# Shaping a nanobody against an NTF2 family protein

An arginine stands out among the alanines and threonines of a helix in a nuclear transport factor 2 family protein from Gilvimarinus. That helix and the neighboring strands form the site explored here with a nanobody. All structures and effects on binding below are inferred by computation, and none has been observed in an experiment.

Target sequence: MKHWCTAVVLWLVSALAMAQHSIQVQDQVAAYNLHDADKYASYFHDDIEVYNYPDTPVTSGKGALIATTSRTFAQHEPTSEILKVIELNDKVITLERASYKVKGTRQQMDVVKIYQFQGGLIRRMTFMN

Starting nanobody: QVQLVESGGGLAQAGGSLRLSCAASGRTFSDFAMAWFRQPPGKEREFVAAGMWSSGKTYYADSVKGRFTISRDNAKNTVYLQMNSLKPEDTAVYYCAARDPDFWQFGRAFVYWGQGTQVTVSS

Computed backbone of the complex, before any changes:
Amino acid sequence: MKHWCTAVVLWLVSALAMAQHSIQVQDQVAAYNLHDADKYASYFHDDIEVYNYPDTPVTSGKGALIATTSRTFAQHEPTSEILKVIELNDKVITLERASYKVKGTRQQMDVVKIYQFQGGLIRRMTFMN
Amino acid sequence: QVQLVESGGGLAQAGGSLRLSCAASGRTFSDFAMAWFRQPPGKEREFVAAGMWSSGKTYYADSVKGRFTISRDNAKNTVYLQMNSLKPEDTAVYYCAARDPDFWQFGRAFVYWGQGTQVTVSS
């Protein structure tokens, strides 16, 4: 009896944690689409690392993330649409459709993102396309 | 636009050294991450080294750690790759690449590429 109740509670807590990560990714994309660089950055760990798949470094640290994201919002007016969400082994994986301006013309690109978490915040984000 | 020109490639003996240079033009380096890639004969292009200007962090592929050093001279808009203790396996075309600070979020980290410089290491 006691061991079964403990196992059920641990399972439910794990399921809620996974749902929370997917929700945080979706909320992060919503902040991105509002072009709110500070709100966007609030979903990331201070020590965020960004990579191109598998391990090519792109940027490091929340300060650099805010600075580059703010310029991107101003210059490219981007949006991202989540097409698919997969949760696997504490990772959230998305297929996202980015739209952005280059010299007045909108371009489109599909990208896979892999989100890894520490302390409820995105600690690593990897782009694959 | 940013243009990248590599130089310093050539023939070296195993155990020797070469220094590659990458001169950038068009925009200032202040916001750019710079990297070196290489393409060995018959293989896909692979990451070698990167420097993150804003954080001061450097990154190396395991195969070159302790032998290669990336550095920069912001006054000259130039990035360097010092290659020591060269091995025949280091034979490749070496490419300089730069991240556009505004485009990394679209899944392409390094959008500016040089033409490449050949490095050949003989035994």
């Amino acid at each position: 009896m006691k061991h079964w109740c403990t196992a059920v509670v641990l399972w439910l807590v794990s399921a809620l944690a996974m749902a929370q990560h997917s929700i945080q990714v979706q909320d992060q994309v919503a902040a991105y689409n509002l072009h709110d660089a500070d709100k966007y950055a609030s979903y990331f760990h201070d020590d965020i690392e960004v990579y191109n798949y598998p391990d090519t470094p792109v940027t490091s640290g929340k300060g650099a993330l805010i600075a580059t994201t703010s310029r991107t919002f101003a210059q490219h007016e981007p949006t991202s649409e989540i097409l698919k969400v997969i949760e696997l082994n504490d990772k959230v994986i998305t297929l996202e459709r980015a739209s952005y301006k280059v010299k007045g013309t909108r371009q489109q690109m599909d990208v896979v993102k892999i989100y890894q978490f520490q302390g409820g915040l995105i600690r690593r984000m990897t782009f694959m396309n | 636009q940013v243009q990248l020109v590599e130089s310093g490639g050539g023939l070296a003996q195993a155990g020797g050294s070469l220094r590659l240079s990458c001169a950038a033009s068009g925009r200032t380096f202040s916001d750019f991450a710079m990297a070196w890639f290489r393409q060995p004969p018959g293989k896909e292009r692979e990451f070698v080294a990167a420097g993150m200007w804003s954080s001061g962090k450097t990154y190396y592929a395991d195969s070159v750690k302790g032998r290669f050093t990336i550095s920069r001279d912001n006054a000259k808009n130039t990035v360097y790759l010092q290659m020591n203790s060269l091995k025949p396996e280091d034979t490749a075309v070496y490419y300089c690449a730069a991240r556009d600070p505004d485009f990394w979020q679209f899944g392409r980290a390094f959008v500016y590429w040089g033409q490449g410089t050949q490095v050949t290491v003989s035994s």

Residues are numbered sequentially along each chain, without an antibody numbering scheme. Every replacement is in the nanobody, and each variant is built on and compared with the best design so far, the current lead.

## CDR3 and the target's strands

What do A109P and F110L do together in CDR3? The starting design has no reliable placement on the target, so neither Ala109 nor Phe110 has known partners. Predicted affinity falls, and the start remains the current lead. The variant's placement is also uncertain, leaving no contacts to explain the result.

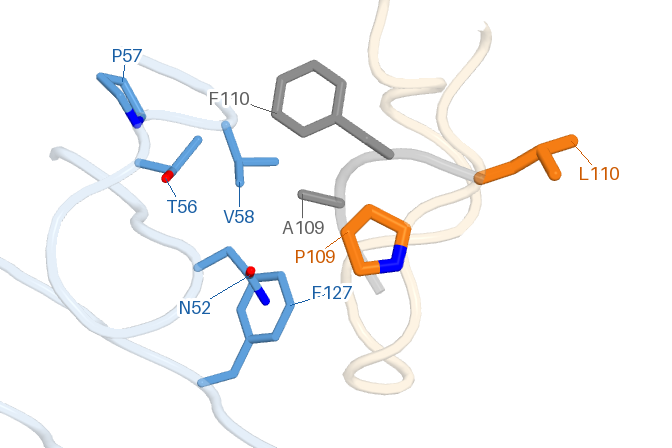
A109P and F110L near target Asn52, Thr56 and Pro57, with old side chains gray, new ones orange and target residues blue. These views use one predicted model apiece and draw its polar contacts as dashes; the text counts only contacts that most of the models share.

How does G107H fare in the same loop? Gly107 likewise has no dependable contacts. The variant ranks worse and is dropped. Histidine adds bulk and restricts the backbone, but with the binding geometry still unresolved, the cause is unknown.

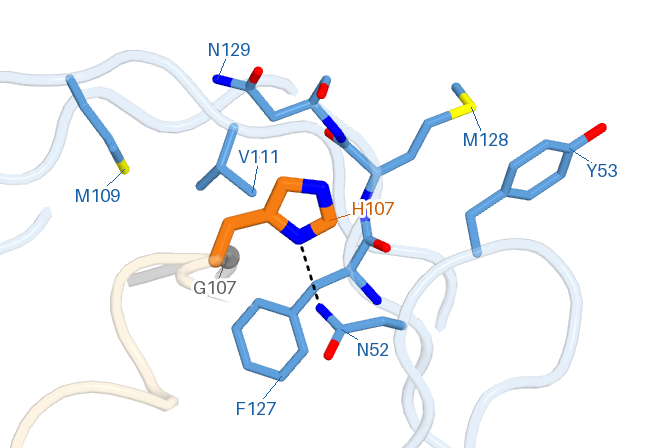
G107H near target Met109, Phe127 and Asn129.

What follows from R99N, at the base of CDR3? Arg99 has no assignable partner either. The replacement is predicted to boost binding, and this variant becomes the current lead. A credible complex now emerges, with Asn99 hydrogen bonding to the backbone of target Val58. A short, neutral amide probably fits against this strand more readily than a long, charged side chain.

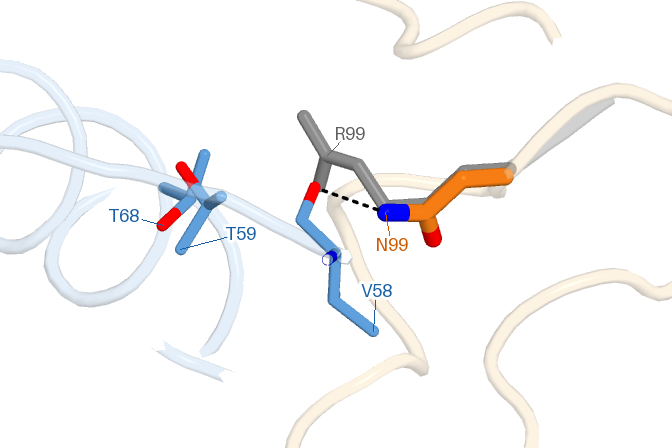
R99N with target Val58, Thr59 and Thr68.

## Around target Val58

What is the effect of M52F in CDR2, where Met52 lies against target Pro57, Val58 and Thr59? Predicted affinity is about the same, so methionine stays. Phenylalanine keeps those partners and reaches target Ser60, while nanobody Gln105 loses contact with target Thr72. The ring apparently offers no net advantage.

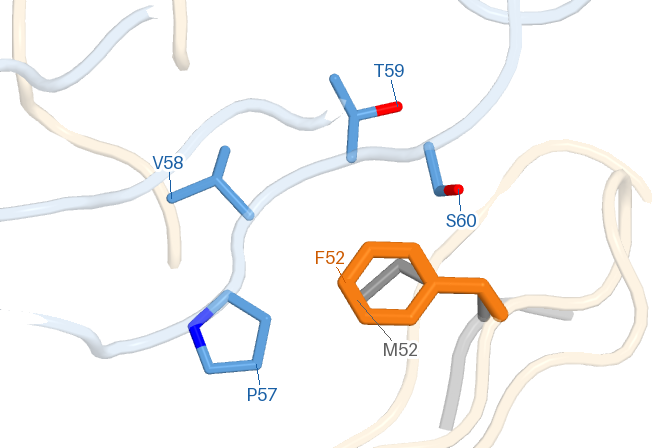
M52F with target Pro57, Val58, Thr59 and Ser60.

How does A33G affect CDR1, where Ala33 just grazes target Val58? Computed binding is essentially unchanged, and the current lead stands. Glycine makes no lasting contact, which suggests that the alanine methyl contributes little.

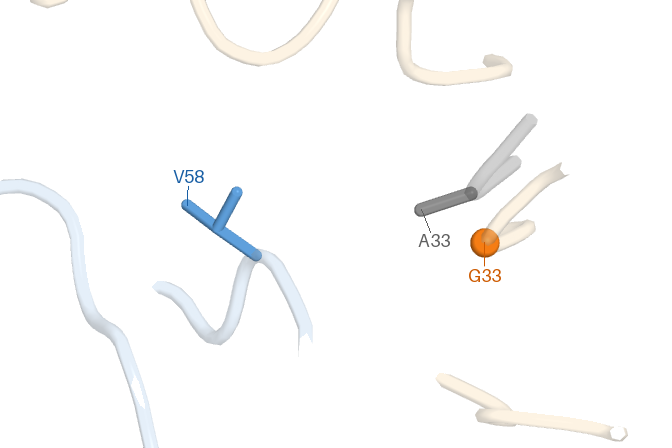
A33G beside target Val58.

What happens when F103G and G107A are combined in CDR3? Phe103 rests on target His76, and the Gly107 backbone hydrogen bonds to target Asn129. The variant ranks about level and is not kept. The Gly103 backbone now bonds to target Thr72, and Ala107 touches target Met109. Nanobody Asp102, Trp104 and Gln105 lose contacts with target Arg71, Thr68 and Tyr32, respectively, so gains and losses may cancel.

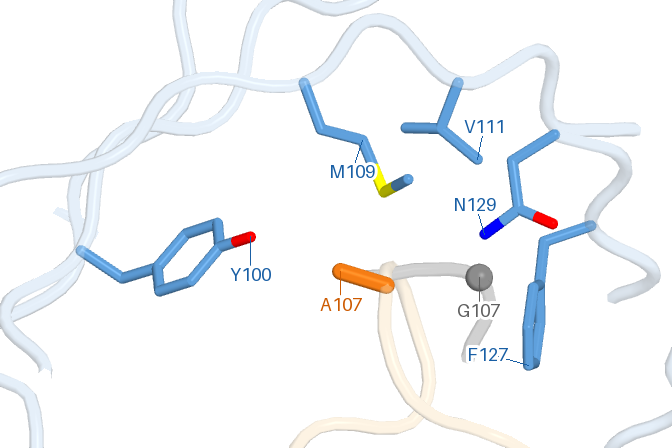
G107A with target Met109, Phe127 and Asn129.

What comes of pairing A33N in CDR1 with P101I in CDR3? Ala33 lightly brushes target Val58, and Pro101 sits against target Thr68. Predicted affinity rises, and both replacements enter the current lead. Asn33 hydrogen bonds to the Val58 backbone, while Ile101 covers Thr68 and reaches target Arg71. Target Phe127 trades contact with nanobody Trp104 for Ala109. Either the new bond to the strand or the broader packing on the helix could be responsible.

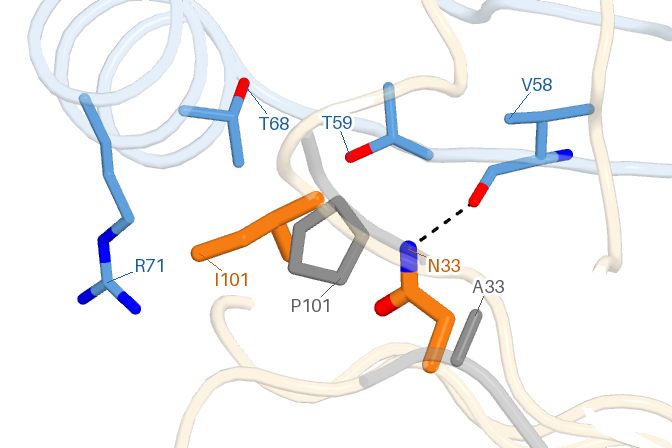
P101I and A33N with target Val58, Thr59, Thr68 and Arg71.

What does F110Y change in CDR3, where Phe110 leans on target Thr56? Computed binding goes up, and tyrosine is carried forward. The ring keeps its contact and its hydroxyl bonds to the backbone of target Pro57, a likely source of the gain. Nanobody Trp104 also regains target Phe127, as Ala109 loses both Phe127 and Asn52.

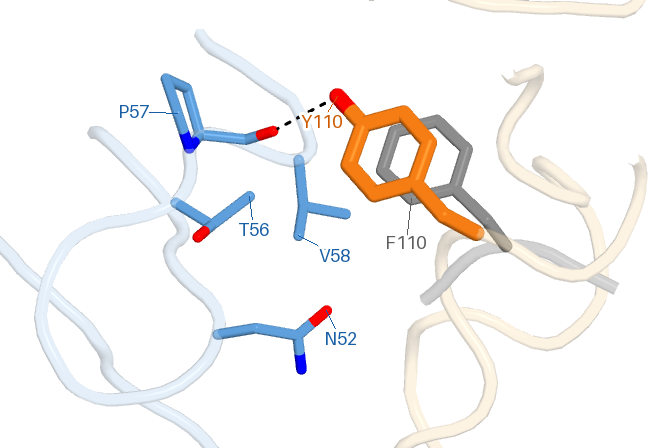
F110Y with target Thr56, Pro57 and Val58.

## Target Glu49 and the aromatic flank

How do Y59F in CDR2 and A109P in CDR3 act together? Tyr59 hydrogen bonds to target Glu49 and Ser60 and lies against Glu49 and Pro57, while Ala109 touches target Val58. The pair is predicted to diminish binding and is discarded. Phe59 contacts Pro57 and Ser60 without hydrogen bonds, and Pro109 meets target Asn52 instead of Val58. The missing hydroxyl or the stiffer loop could be the cause, but this variant cannot separate them.

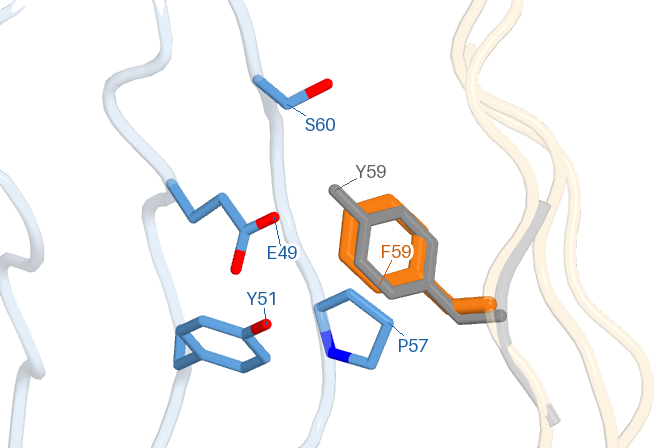
Y59F with target Glu49, Tyr51, Pro57 and Ser60.

What about F106Y in CDR3, where Phe106 nestles against target Thr72, Pro78 and Tyr100? Predicted affinity holds steady, and phenylalanine is retained. Tyrosine keeps Pro78 and Tyr100 but exchanges Thr72 for target Ala98, and nanobody Gln105 also loses Thr72. The added hydroxyl finds no hydrogen bond with the target, which may be why it brings no benefit.

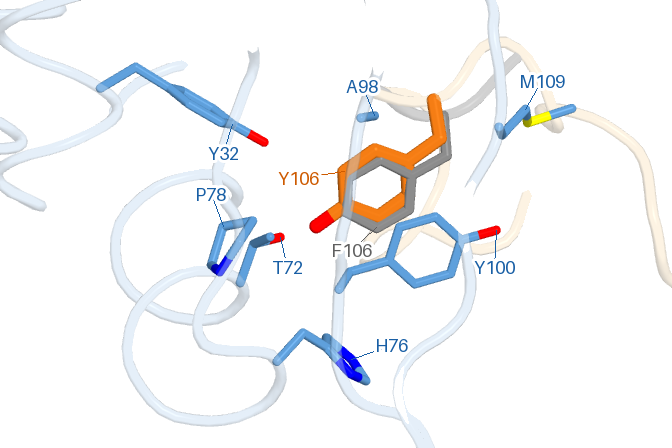
F106Y with target Thr72, Pro78, Ala98 and Tyr100.

What is the consequence of K57T in CDR2, where Lys57 forms a salt bridge with target Glu49? Predicted affinity is lower, so lysine stays. Threonine only skims target Ser60, and nanobody Gln105 loses target Thr72. The simplest inference is that a short, neutral side chain cannot replace the charge pair with Glu49.

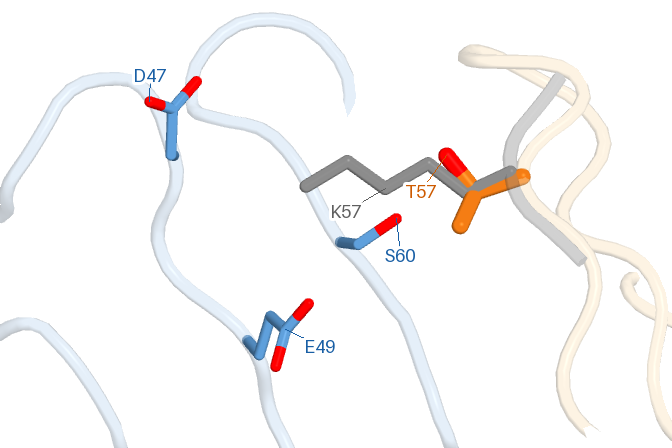
K57T with target Asp47, Glu49 and Ser60.

## The helix and the strand beside it

How does D102Q play out in CDR3? Asp102 makes a salt bridge with target Arg71, and its backbone bonds to target Thr72. The variant ranks better and becomes the current lead. Gln102 gives up the salt bridge, lies against Thr72 and hydrogen bonds to target Gln75. Nanobody Trp53, Ser54 and Ala109 gain contacts with target Ala67, Ala64 and Asn52, respectively, though Phe103 and Trp104 lose contacts with target Val102 and Thr68. Nanobody Arg27 also no longer sits near the like-charged Arg71. The benefit may therefore come from a resettling of the whole interface.

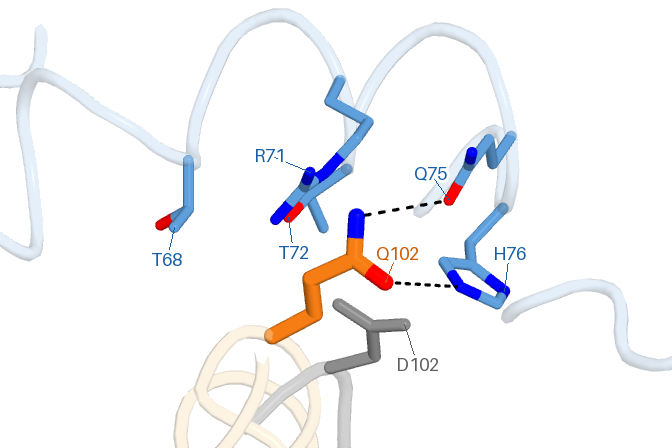
D102Q with target Arg71, Thr72 and Gln75.

What does M52F do in this new background, with Met52 still on target Pro57, Val58 and Thr59? Computed binding goes down, and methionine remains. Phenylalanine touches the same residues and nanobody Gln105 gains a bond to target Thr69, but Trp53 and Ser54 lose their recent contacts with target Ala67 and Ala64. The rigid ring may disturb these neighbors, a cost it would escape in the earlier variant, before those contacts existed.

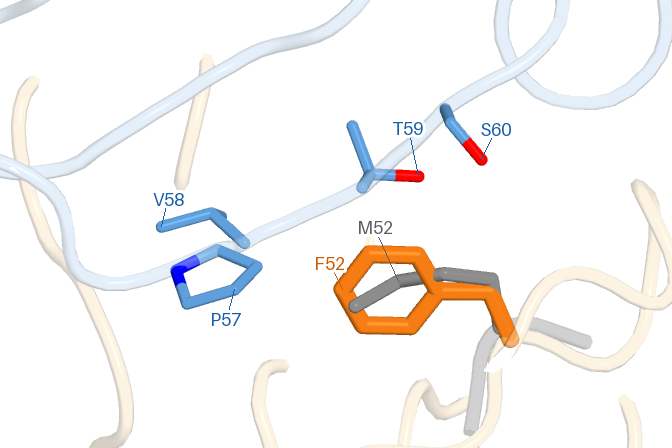
M52F with target Pro57, Val58, Thr59 and Ser60.

What results from D31E in CDR1 plus S54H in CDR2? Asp31 pairs with the charge of target Arg71, and Ser54 touches target Ala64 and bonds to its backbone. Predicted affinity is higher, and both replacements are carried forward. Glu31 preserves the salt bridge, while His54 gives up the hydrogen bond and spreads over target Gly63 and Ala64. Nanobody Ile101 also reaches Ala64, and Gln102 loses its bond to target Gln75. Glutamate's longer reach or histidine's coverage of small helix residues might account for the gain.

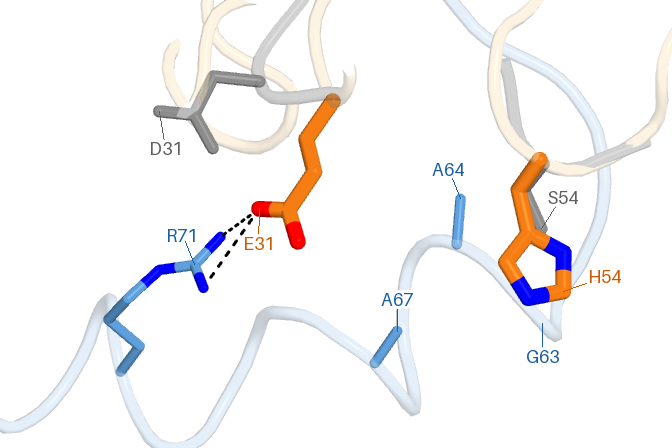
S54H and D31E with target Gly63, Ala64, Ala67 and Arg71.

## Polar contacts across the site

What happens with N33F in CDR1 and K57F in CDR2? Asn33 hydrogen bonds to target Thr59 and the Val58 backbone, and Lys57 pairs with target Glu49. Predicted affinity falls sharply, and the current lead is unchanged. The variant can no longer be placed reliably on the target. Phenylalanine can supply neither the side-chain hydrogen bonds nor the charge, and its bulk may crowd the strand, though the share of each replacement is unknown.

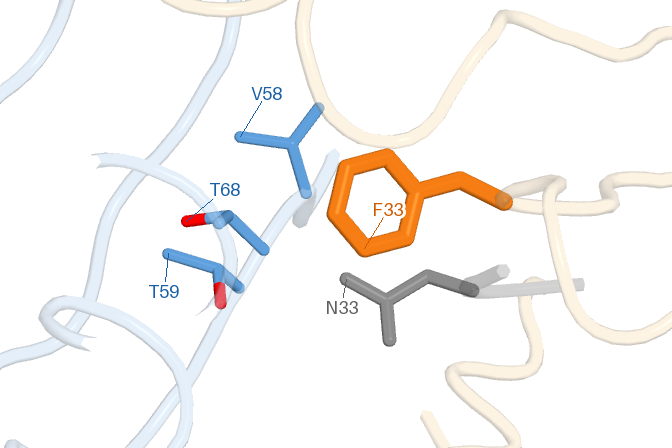
N33F near target Val58, Thr59 and Thr68.

How does the combination of E31N in CDR1 and R108N in CDR3 fare? Glu31 holds the salt bridge to target Arg71, and Arg108 lies along target Met109. The variant ranks far worse and is set aside. Asn31 has no persistent partner, and Asn108 just brushes target Asn129. Nanobody Gln102, Trp104 and Gln105 gain hydrogen bonds, while Ile101, Gln102 and Ala109 lose packing. Removing the salt bridge and shortening the side chain at 108 are both plausible causes.

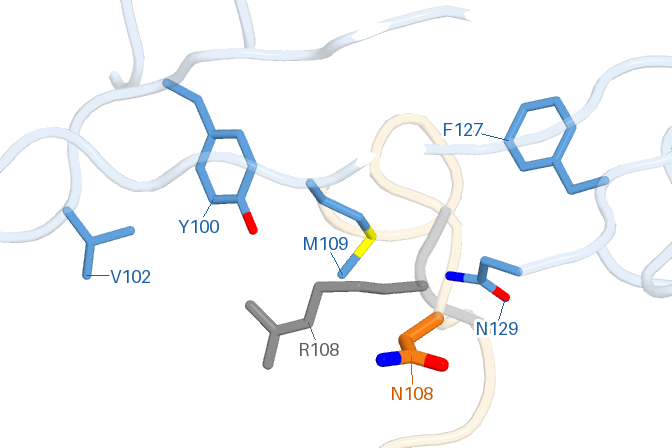
R108N with target Met109, Phe127 and Asn129.

What does Y59F do alone? In the current lead, Tyr59 hydrogen bonds to target Glu49 and rests against Glu49, Tyr51 and Pro57. Computed binding is little changed, and tyrosine stays. Phe59 touches Glu49, Pro57 and Ser60. Nanobody Trp53 and Gln102 gain contacts with target Thr68 and Gln75, while Gln105 loses target Tyr32. The hydroxyl seems dispensable, which casts suspicion on A109P in the earlier pairing, although the background differs.

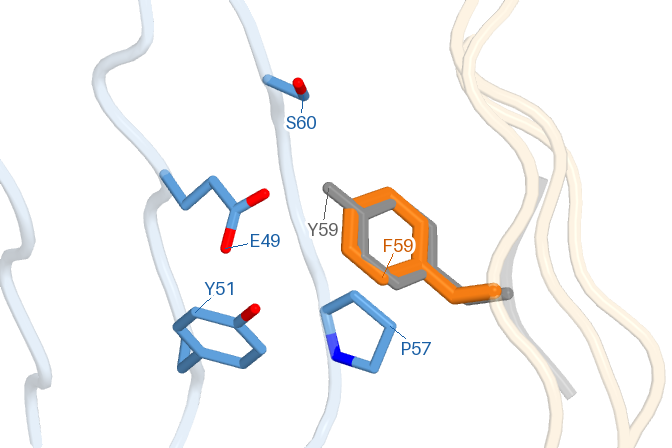
Y59F with target Glu49, Tyr51, Pro57 and Ser60.

How does Y59L compare, replacing the same tyrosine against target Glu49, Tyr51 and Pro57? This replacement is predicted to diminish binding and is not adopted. Leucine reaches only Pro57, and nanobody Ser55 loses its bond to target Ser60. New packing by nanobody Trp53 and Arg108 apparently fails to compensate. Since phenylalanine is tolerated here, the broad, flat ring is probably what matters.

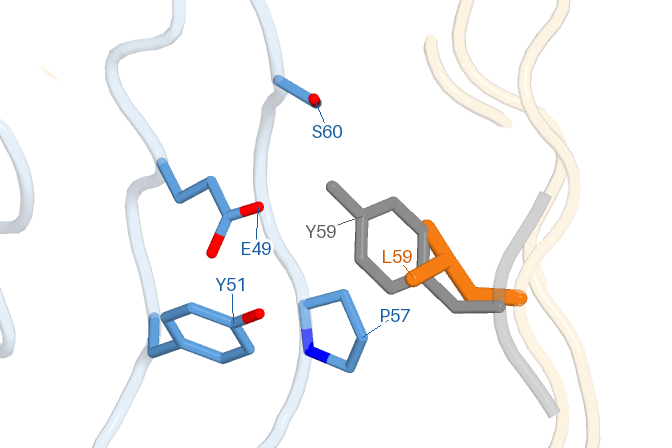
Y59L with target Glu49, Tyr51, Pro57 and Ser60.

## What the target asks of a binder

The best design carries D31E, A33N, S54H, R99N, P101I, D102Q and F110Y. It ranks far better than the start, and its interface is predicted with confidence.

Final nanobody: QVQLVESGGGLAQAGGSLRLSCAASGRTFSEFNMAWFRQPPGKEREFVAAGMWHSGKTYYADSVKGRFTISRDNAKNTVYLQMNSLKPEDTAVYYCAANDIQFWQFGRAYVYWGQGTQVTVSS

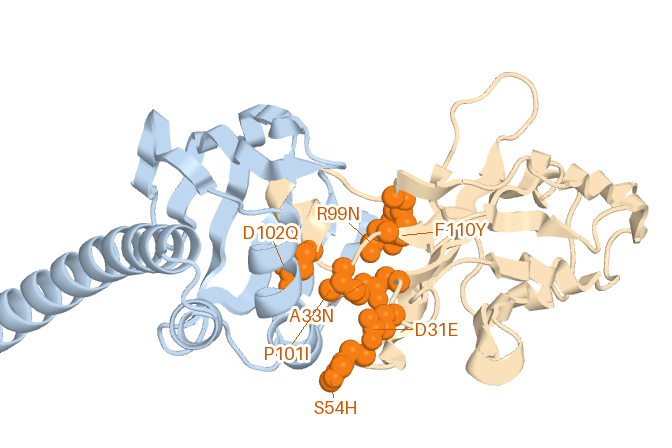
The final complex, with the target pale blue, the nanobody pale orange and side chains that differ from the start as orange spheres.

At the core of the modelled interface, nanobody Trp104 sits among target Phe44, Val50, Val58, Thr59, Leu65, Met125 and Phe127, while Gln105 hydrogen bonds to target Tyr40 and Lys113. Neither is varied, so their importance is inferred from structure alone.

The predictions favor side chains that hydrogen bond to the backbone of target Pro57 and Val58: nanobody Asn99, Tyr110 and probably Asn33. Beside them, they favor flexible Met52, an aromatic ring at 59, and Lys57 opposite target Glu49. On the helix, they favor neutral Gln102 and, with evidence only from paired replacements, acidic Glu31 facing target Arg71 and His54 and Ile101 covering target Ala64.

They argue against a short, neutral residue at nanobody position 57, leucine at 59, and phenylalanine at 52 once CDR2 meets the helix. Proline at 109 is suspect but never isolated. The largest predicted losses come from double replacements that each remove a salt bridge, to target Glu49 or Arg71, along with other contacts, so the computations favor keeping both charges paired.